Interviewer: The target is a STAS/SEC14 domain-containing protein from Mesorhizobium, with this sequence: MIEMISAPQNVAAFRVTGTVTADDYDRVIPAIEAKLSDHKDIGVLTDLTDFEDMTAGALRRDLQYGLSKLGELHRFKRAAVISDKQWIKAATEMTDALFPQIEARVFPEDEKAQALKWVAGVQ

The starting design is a 67-residue minibinder: SSDELLDELVEILMKNGIAKHFFEAFEAFNGNPSEFVEFVMEYEGKDDETVTKRIEELMKKLVKLYQ

What does the site look like?

Designer: It is largely helical and hydrophobic. The binder's first helix lies against target A56, L59 and L63, while binder D3 and D7 form salt bridges with target R60. The middle of the binder covers target F51, W87 and M94, and its fifth helix reaches target L67 and L70. These structures and all the outcomes are predictions, with no binding measured.

Interviewer: Taking that as the baseline, the best design so far, what do the binder substitutions L6F and E35M do?

Designer: The modelled interface deteriorates sharply. In helix 1, F6 keeps leucine's contacts with target R60, L63 and Q64 and adds L67. In helix 4, M35 rests against target L98, which glutamate only grazed. Binder M14 loses target T55, but the contacts do not explain so large a setback.

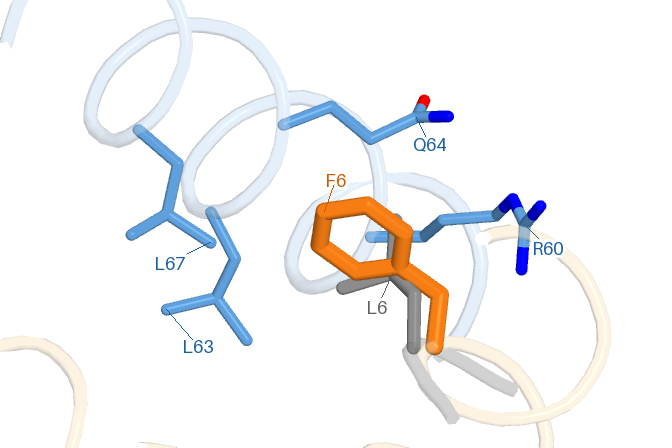
L6F beside target R60, L63, Q64 and L67, with the old side chain gray, the new one orange and target residues blue. The close-ups each come from a single predicted structure, whose polar contacts are dashed; a bond that most other predictions lack is treated as absent in the text.

Interviewer: What about A19G with L62R?

Designer: The modelled interface deteriorates badly, and the binder cannot be placed reliably. Originally, A19 in helix 2 brushes target M54 and L59, and L62 in helix 5 meets target L67. Glycine may loosen its helix, or arginine may put a charge against a nonpolar surface.

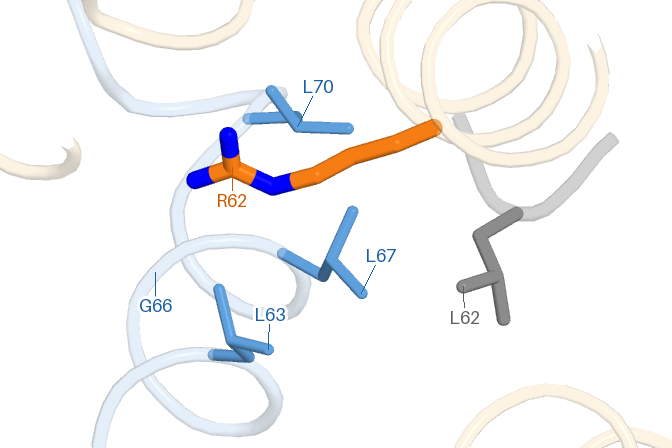
L62R, overlaid on the baseline pose, near target L63, G66, L67 and L70.

Interviewer: And E35L with L62Y?

Designer: This pair makes the modelled interface deteriorate. Binder L35 now reaches target T95, while Y62 lies against target L63 and L67 and hydrogen bonds to their backbone. These look like gains, so the contacts leave the result unexplained.

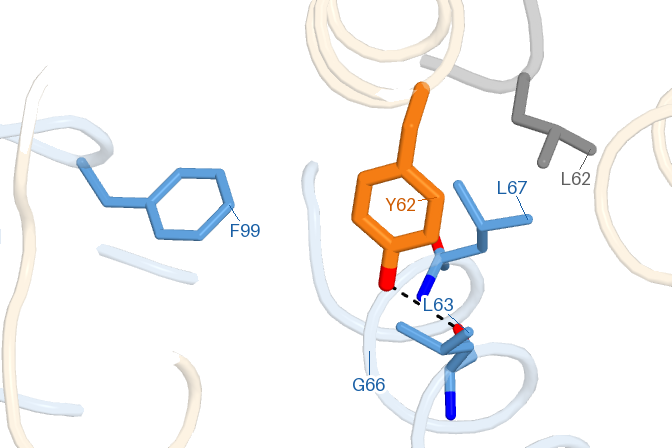
L62Y with target L63, G66, L67 and F99.

Interviewer: How do F23R and E24D fare, in the loop after helix 2?

Designer: The modelled interface deteriorates. R23 trades phenylalanine's packing against target F51 and M54 for contact with L48 and a salt bridge to D62. The shorter D24 retains the salt bridge to target K85 but also loses F51. The new charge pair may not repay the lost hydrophobic cover.

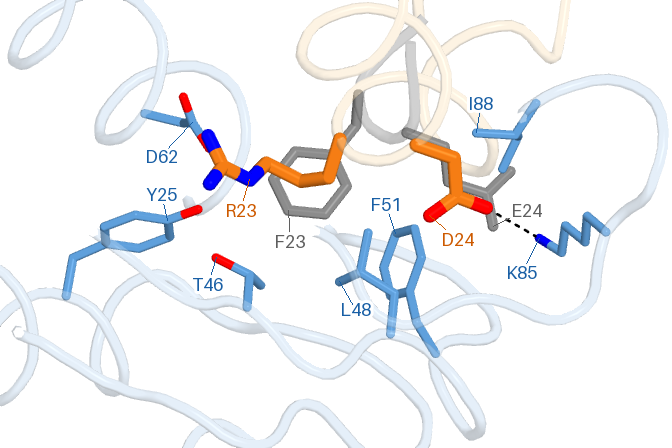
F23R and E24D among target L48, F51, D62, K85 and I88.

Interviewer: What happens with M14I and F39L?

Designer: The modelled interface is essentially unchanged, so the baseline stays. In helix 1, I14 keeps target A56 but loses T55. In helix 4, L39 keeps target A91 and M94 but loses W87 and A90. New backbone hydrogen bonds, from binder G31 and N32 to target L98 and D96 respectively, may compensate.

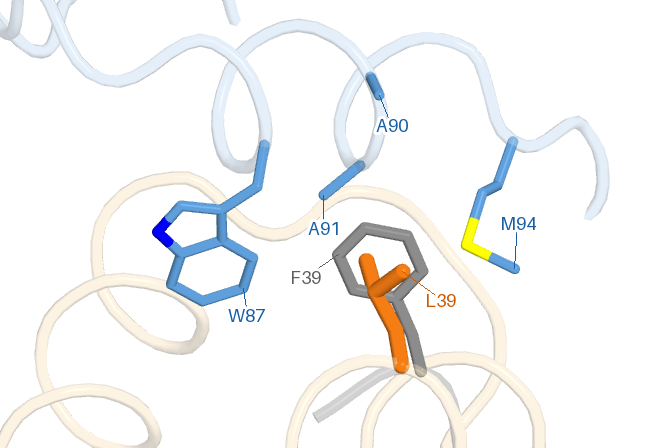
F39L facing target W87, A90, A91 and M94.

Interviewer: And L9R with F26D?

Designer: There is a severe deterioration in the modelled interface, with no trustworthy placement of the binder. In the baseline, L9 in helix 1 touches target L63, and F26 in helix 3 skims target D62. Arginine beside a leucine and aspartate near another acid are both plausible causes.

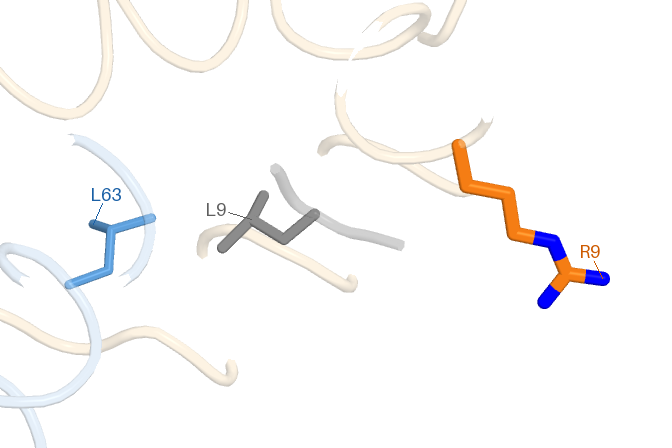
L9R, overlaid on the baseline pose, beside target L63.

Interviewer: What do L6Y and F39Y give?

Designer: The modelled interface holds about level, and neither is kept. Y6 adds target L67 to leucine's contacts, while Y39 loses target W87 and A90. Position 6 can evidently hold a ring in this pairing, so bulk alone is unlikely to explain the L6F design.

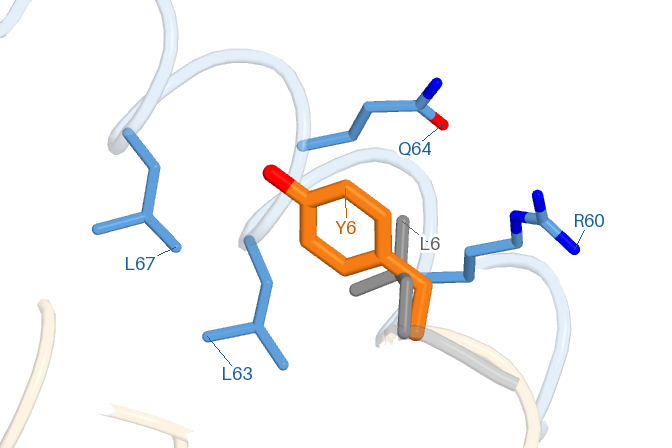
L6Y with target R60, L63, Q64 and L67.

Interviewer: How about F23L with E24Q?

Designer: The modelled interface improves, and this design becomes the baseline. L23 preserves the packing against target F51 and M54 and adds L48. Q24 leaves its old partners, including target K85, to hydrogen bond with target T46 and, through its backbone, D62. Helix 3 also shifts: binder E27 escapes the like charge of target D62, and binder F29 moves to target L63, G66, L67 and L70. A less acidic loop that retains a hydrophobic side chain may suit this patch, though the credit cannot be divided.

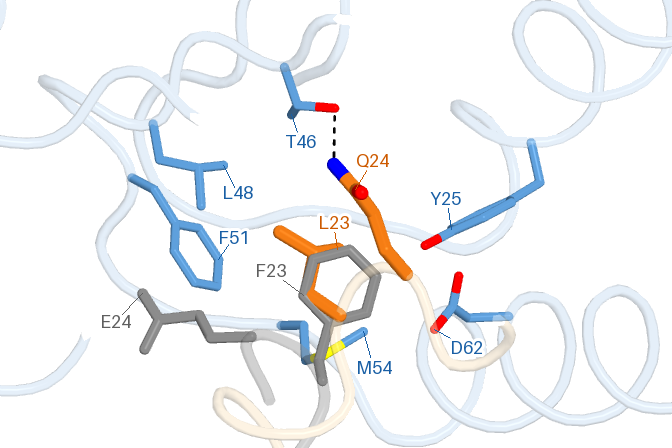
F23L and E24Q, with the old binder overlaid on the new pose, among target T46, L48, F51, M54 and D62.

Interviewer: From there, what do L6E and F29I do?

Designer: They cause the modelled interface to deteriorate. E6 gains a salt bridge to target R60 and a hydrogen bond to Q64, but loses L63. I29 retains only target L63, and binder Q24 loses its hydrogen bonds. The new polar contacts seem a poor exchange for the hydrophobic packing.

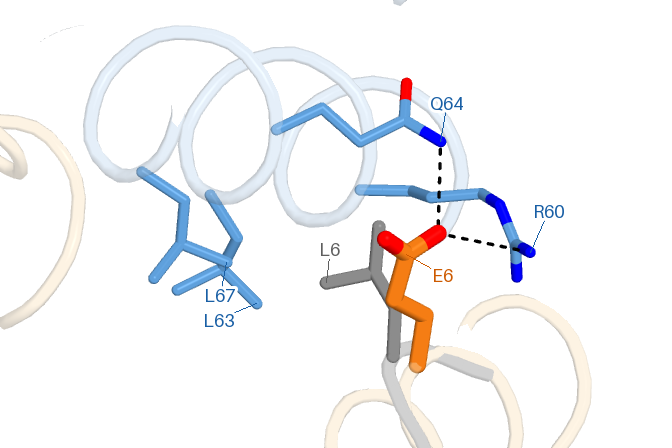
L6E beside target R60, L63, Q64 and L67.

Interviewer: And L6V with F22L?

Designer: Again the modelled interface deteriorates. V6 reaches only target R60, and L22, in helix 2, loses phenylalanine's contact with target L63. Hydrogen bonds from binder Q24 and A25 also disappear. Both smaller side chains withdraw from target L63, which may leave it poorly covered.

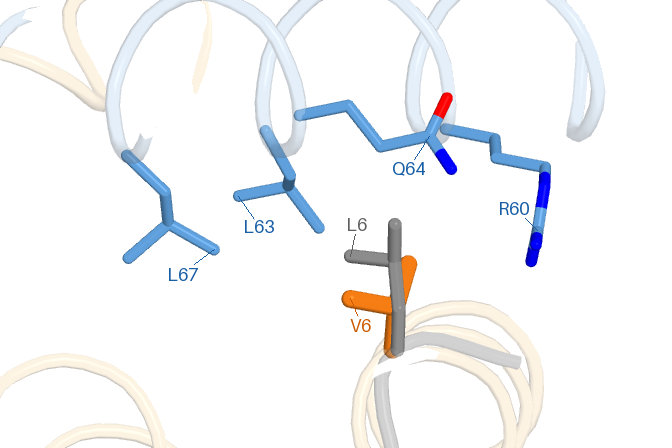
L6V with target R60, L63, Q64 and L67.

Interviewer: What comes of D3N and N30A?

Designer: Little changes in the modelled interface, and the baseline stands. N3 replaces the salt bridge to target R60 with a hydrogen bond. In helix 3, A30 meets target L73, giving up asparagine's packing against F99 and I102 and its hydrogen bonds to the target backbone. Those interactions appear dispensable here.

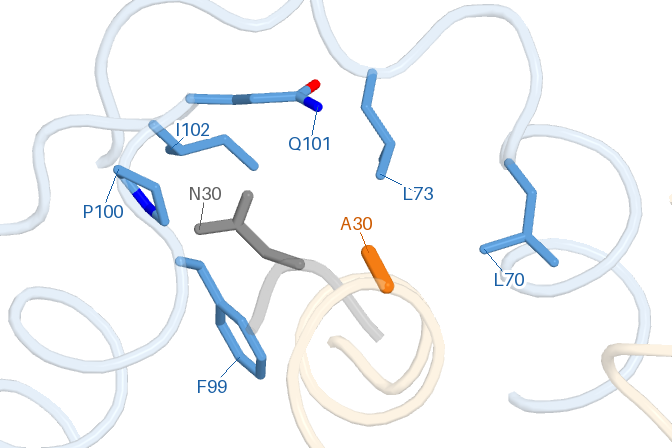
N30A among target L73, F99, Q101 and I102.

Interviewer: What if N30A comes with H21Y?

Designer: The modelled interface improves, and both substitutions enter the baseline. In helix 2, Y21 lies against target W87, as histidine did, while A30 only grazes target L70. Binder E27 gains target F99 and I102, and binder F36 gains target L98, although binder Q24 and A25 lose hydrogen bonds. Tyrosine's larger ring may suit the tryptophan better, but no design tests it alone.

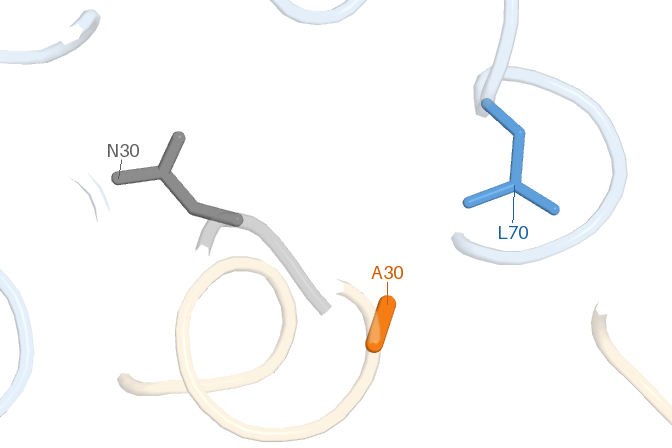
N30A, with the old binder overlaid on the new pose, near target L70.

Interviewer: How do L6K and F22H turn out?

Designer: The modelled interface deteriorates greatly, leaving the binder's position uncertain. In the baseline, L6 sits against target R60, L63 and Q64, and F22 lightly touches target L59 and D62. Lysine could be repelled by that arginine, and the more polar histidine could weaken local packing.

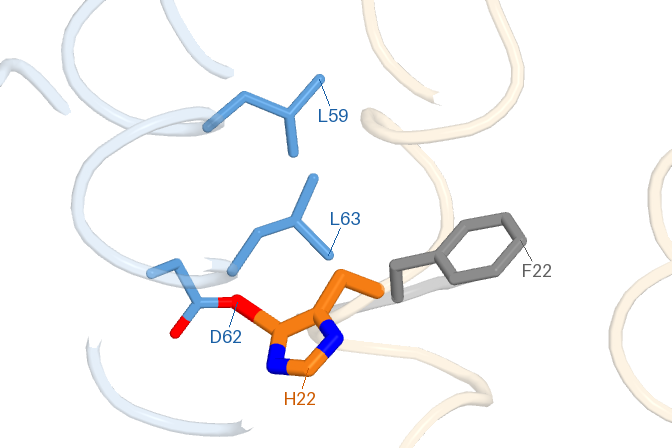
F22H near target L59, D62 and L63.

Interviewer: What about E27P and G31A, both in helix 3?

Designer: Together they improve the modelled interface and are carried forward. P27 keeps glutamate's contacts with target L73, F99 and I102, now without a charge against that hydrophobic patch. A31 adds a methyl group against target F99, which glycine scarcely reached, and binder Q24 regains its hydrogen bond to target T46. A better nonpolar match is a reasonable explanation for the pair.

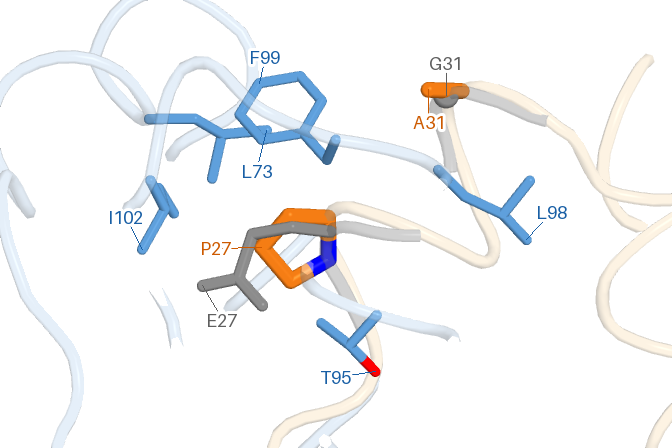
E27P and G31A with target L73, T95, L98, F99 and I102.

Interviewer: And F22G with A31G?

Designer: Here the modelled interface deteriorates. G31 gives up the packing against target F99, and binder Q24 loses target T46. Position 22 makes only glancing contacts before and after, so any cost there may come from a less stable binder helix.

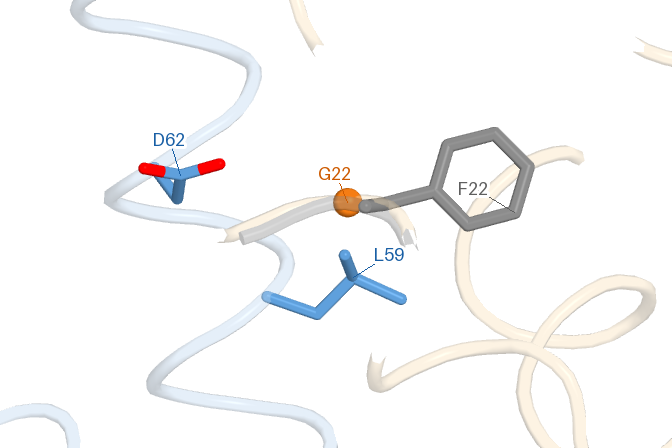
F22G near target L59 and D62.

Interviewer: What do N32I and E35M do?

Designer: The modelled interface deteriorates, so neither is kept. Both positions still touch target L98, but I32, in the loop before helix 4, cannot make asparagine's side-chain hydrogen bond to that residue's backbone. Binder P27 also loses target L73, and binder K20 loses target D53. The missing hydrogen bond may matter, though every design replacing E35 fares worse too.

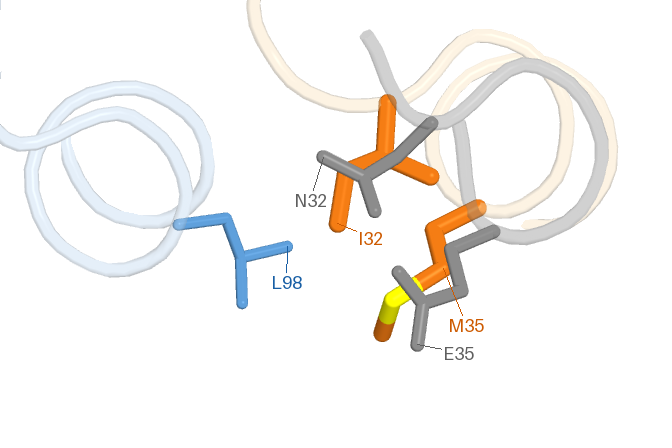
N32I and E35M beside target L98.

Interviewer: Which design is best overall?

Designer: The one carrying H21Y, F23L, E24Q, E27P, N30A and G31A. Its modelled interface improves greatly on the start and is predicted with confidence. Its sequence is: SSDELLDELVEILMKNGIAKYFLQAFPAFAANPSEFVEFVMEYEGKDDETVTKRIEELMKKLVKLYQ

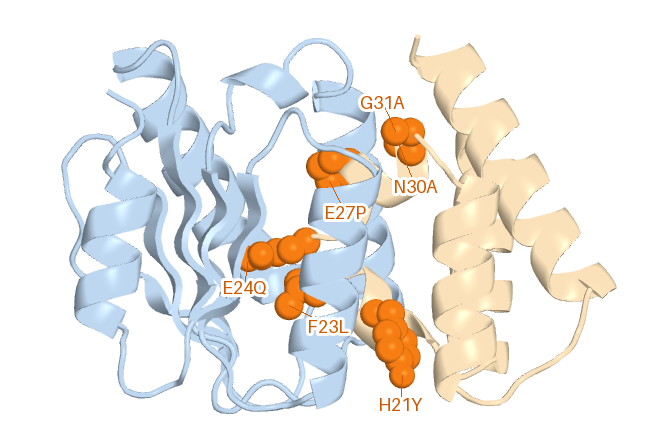
The final complex, with the target pale blue, the binder pale orange and side chains that differ from the start as orange spheres.

Interviewer: So what does this target want from a binder?

Designer: The predictions favor broad hydrophobic cover with a few well-placed polar groups. Binder L6, L9, V10 and L13 cover the target helix bearing L59 and L63, with acidic D3 and D7 beside target R60. Binder aromatics Y21, F36, F39 and Y43 line the target stretch from W87 to L98, while binder F26 and L62 meet target L67.

Between helices 2 and 4, they favor an aliphatic residue at 23 against target F51 and M54, a neutral amide at 24 for target T46, compact nonpolar residues at 27 and 31 against target F99, and asparagine at 32 for the backbone of target L98.

They disfavor designs that put charges at binder positions 6, 9, 23, 26 or 62, shrink L6, F22 or F29, or replace E35. Because the substitutions come in pairs, each preference at a single position remains an inference.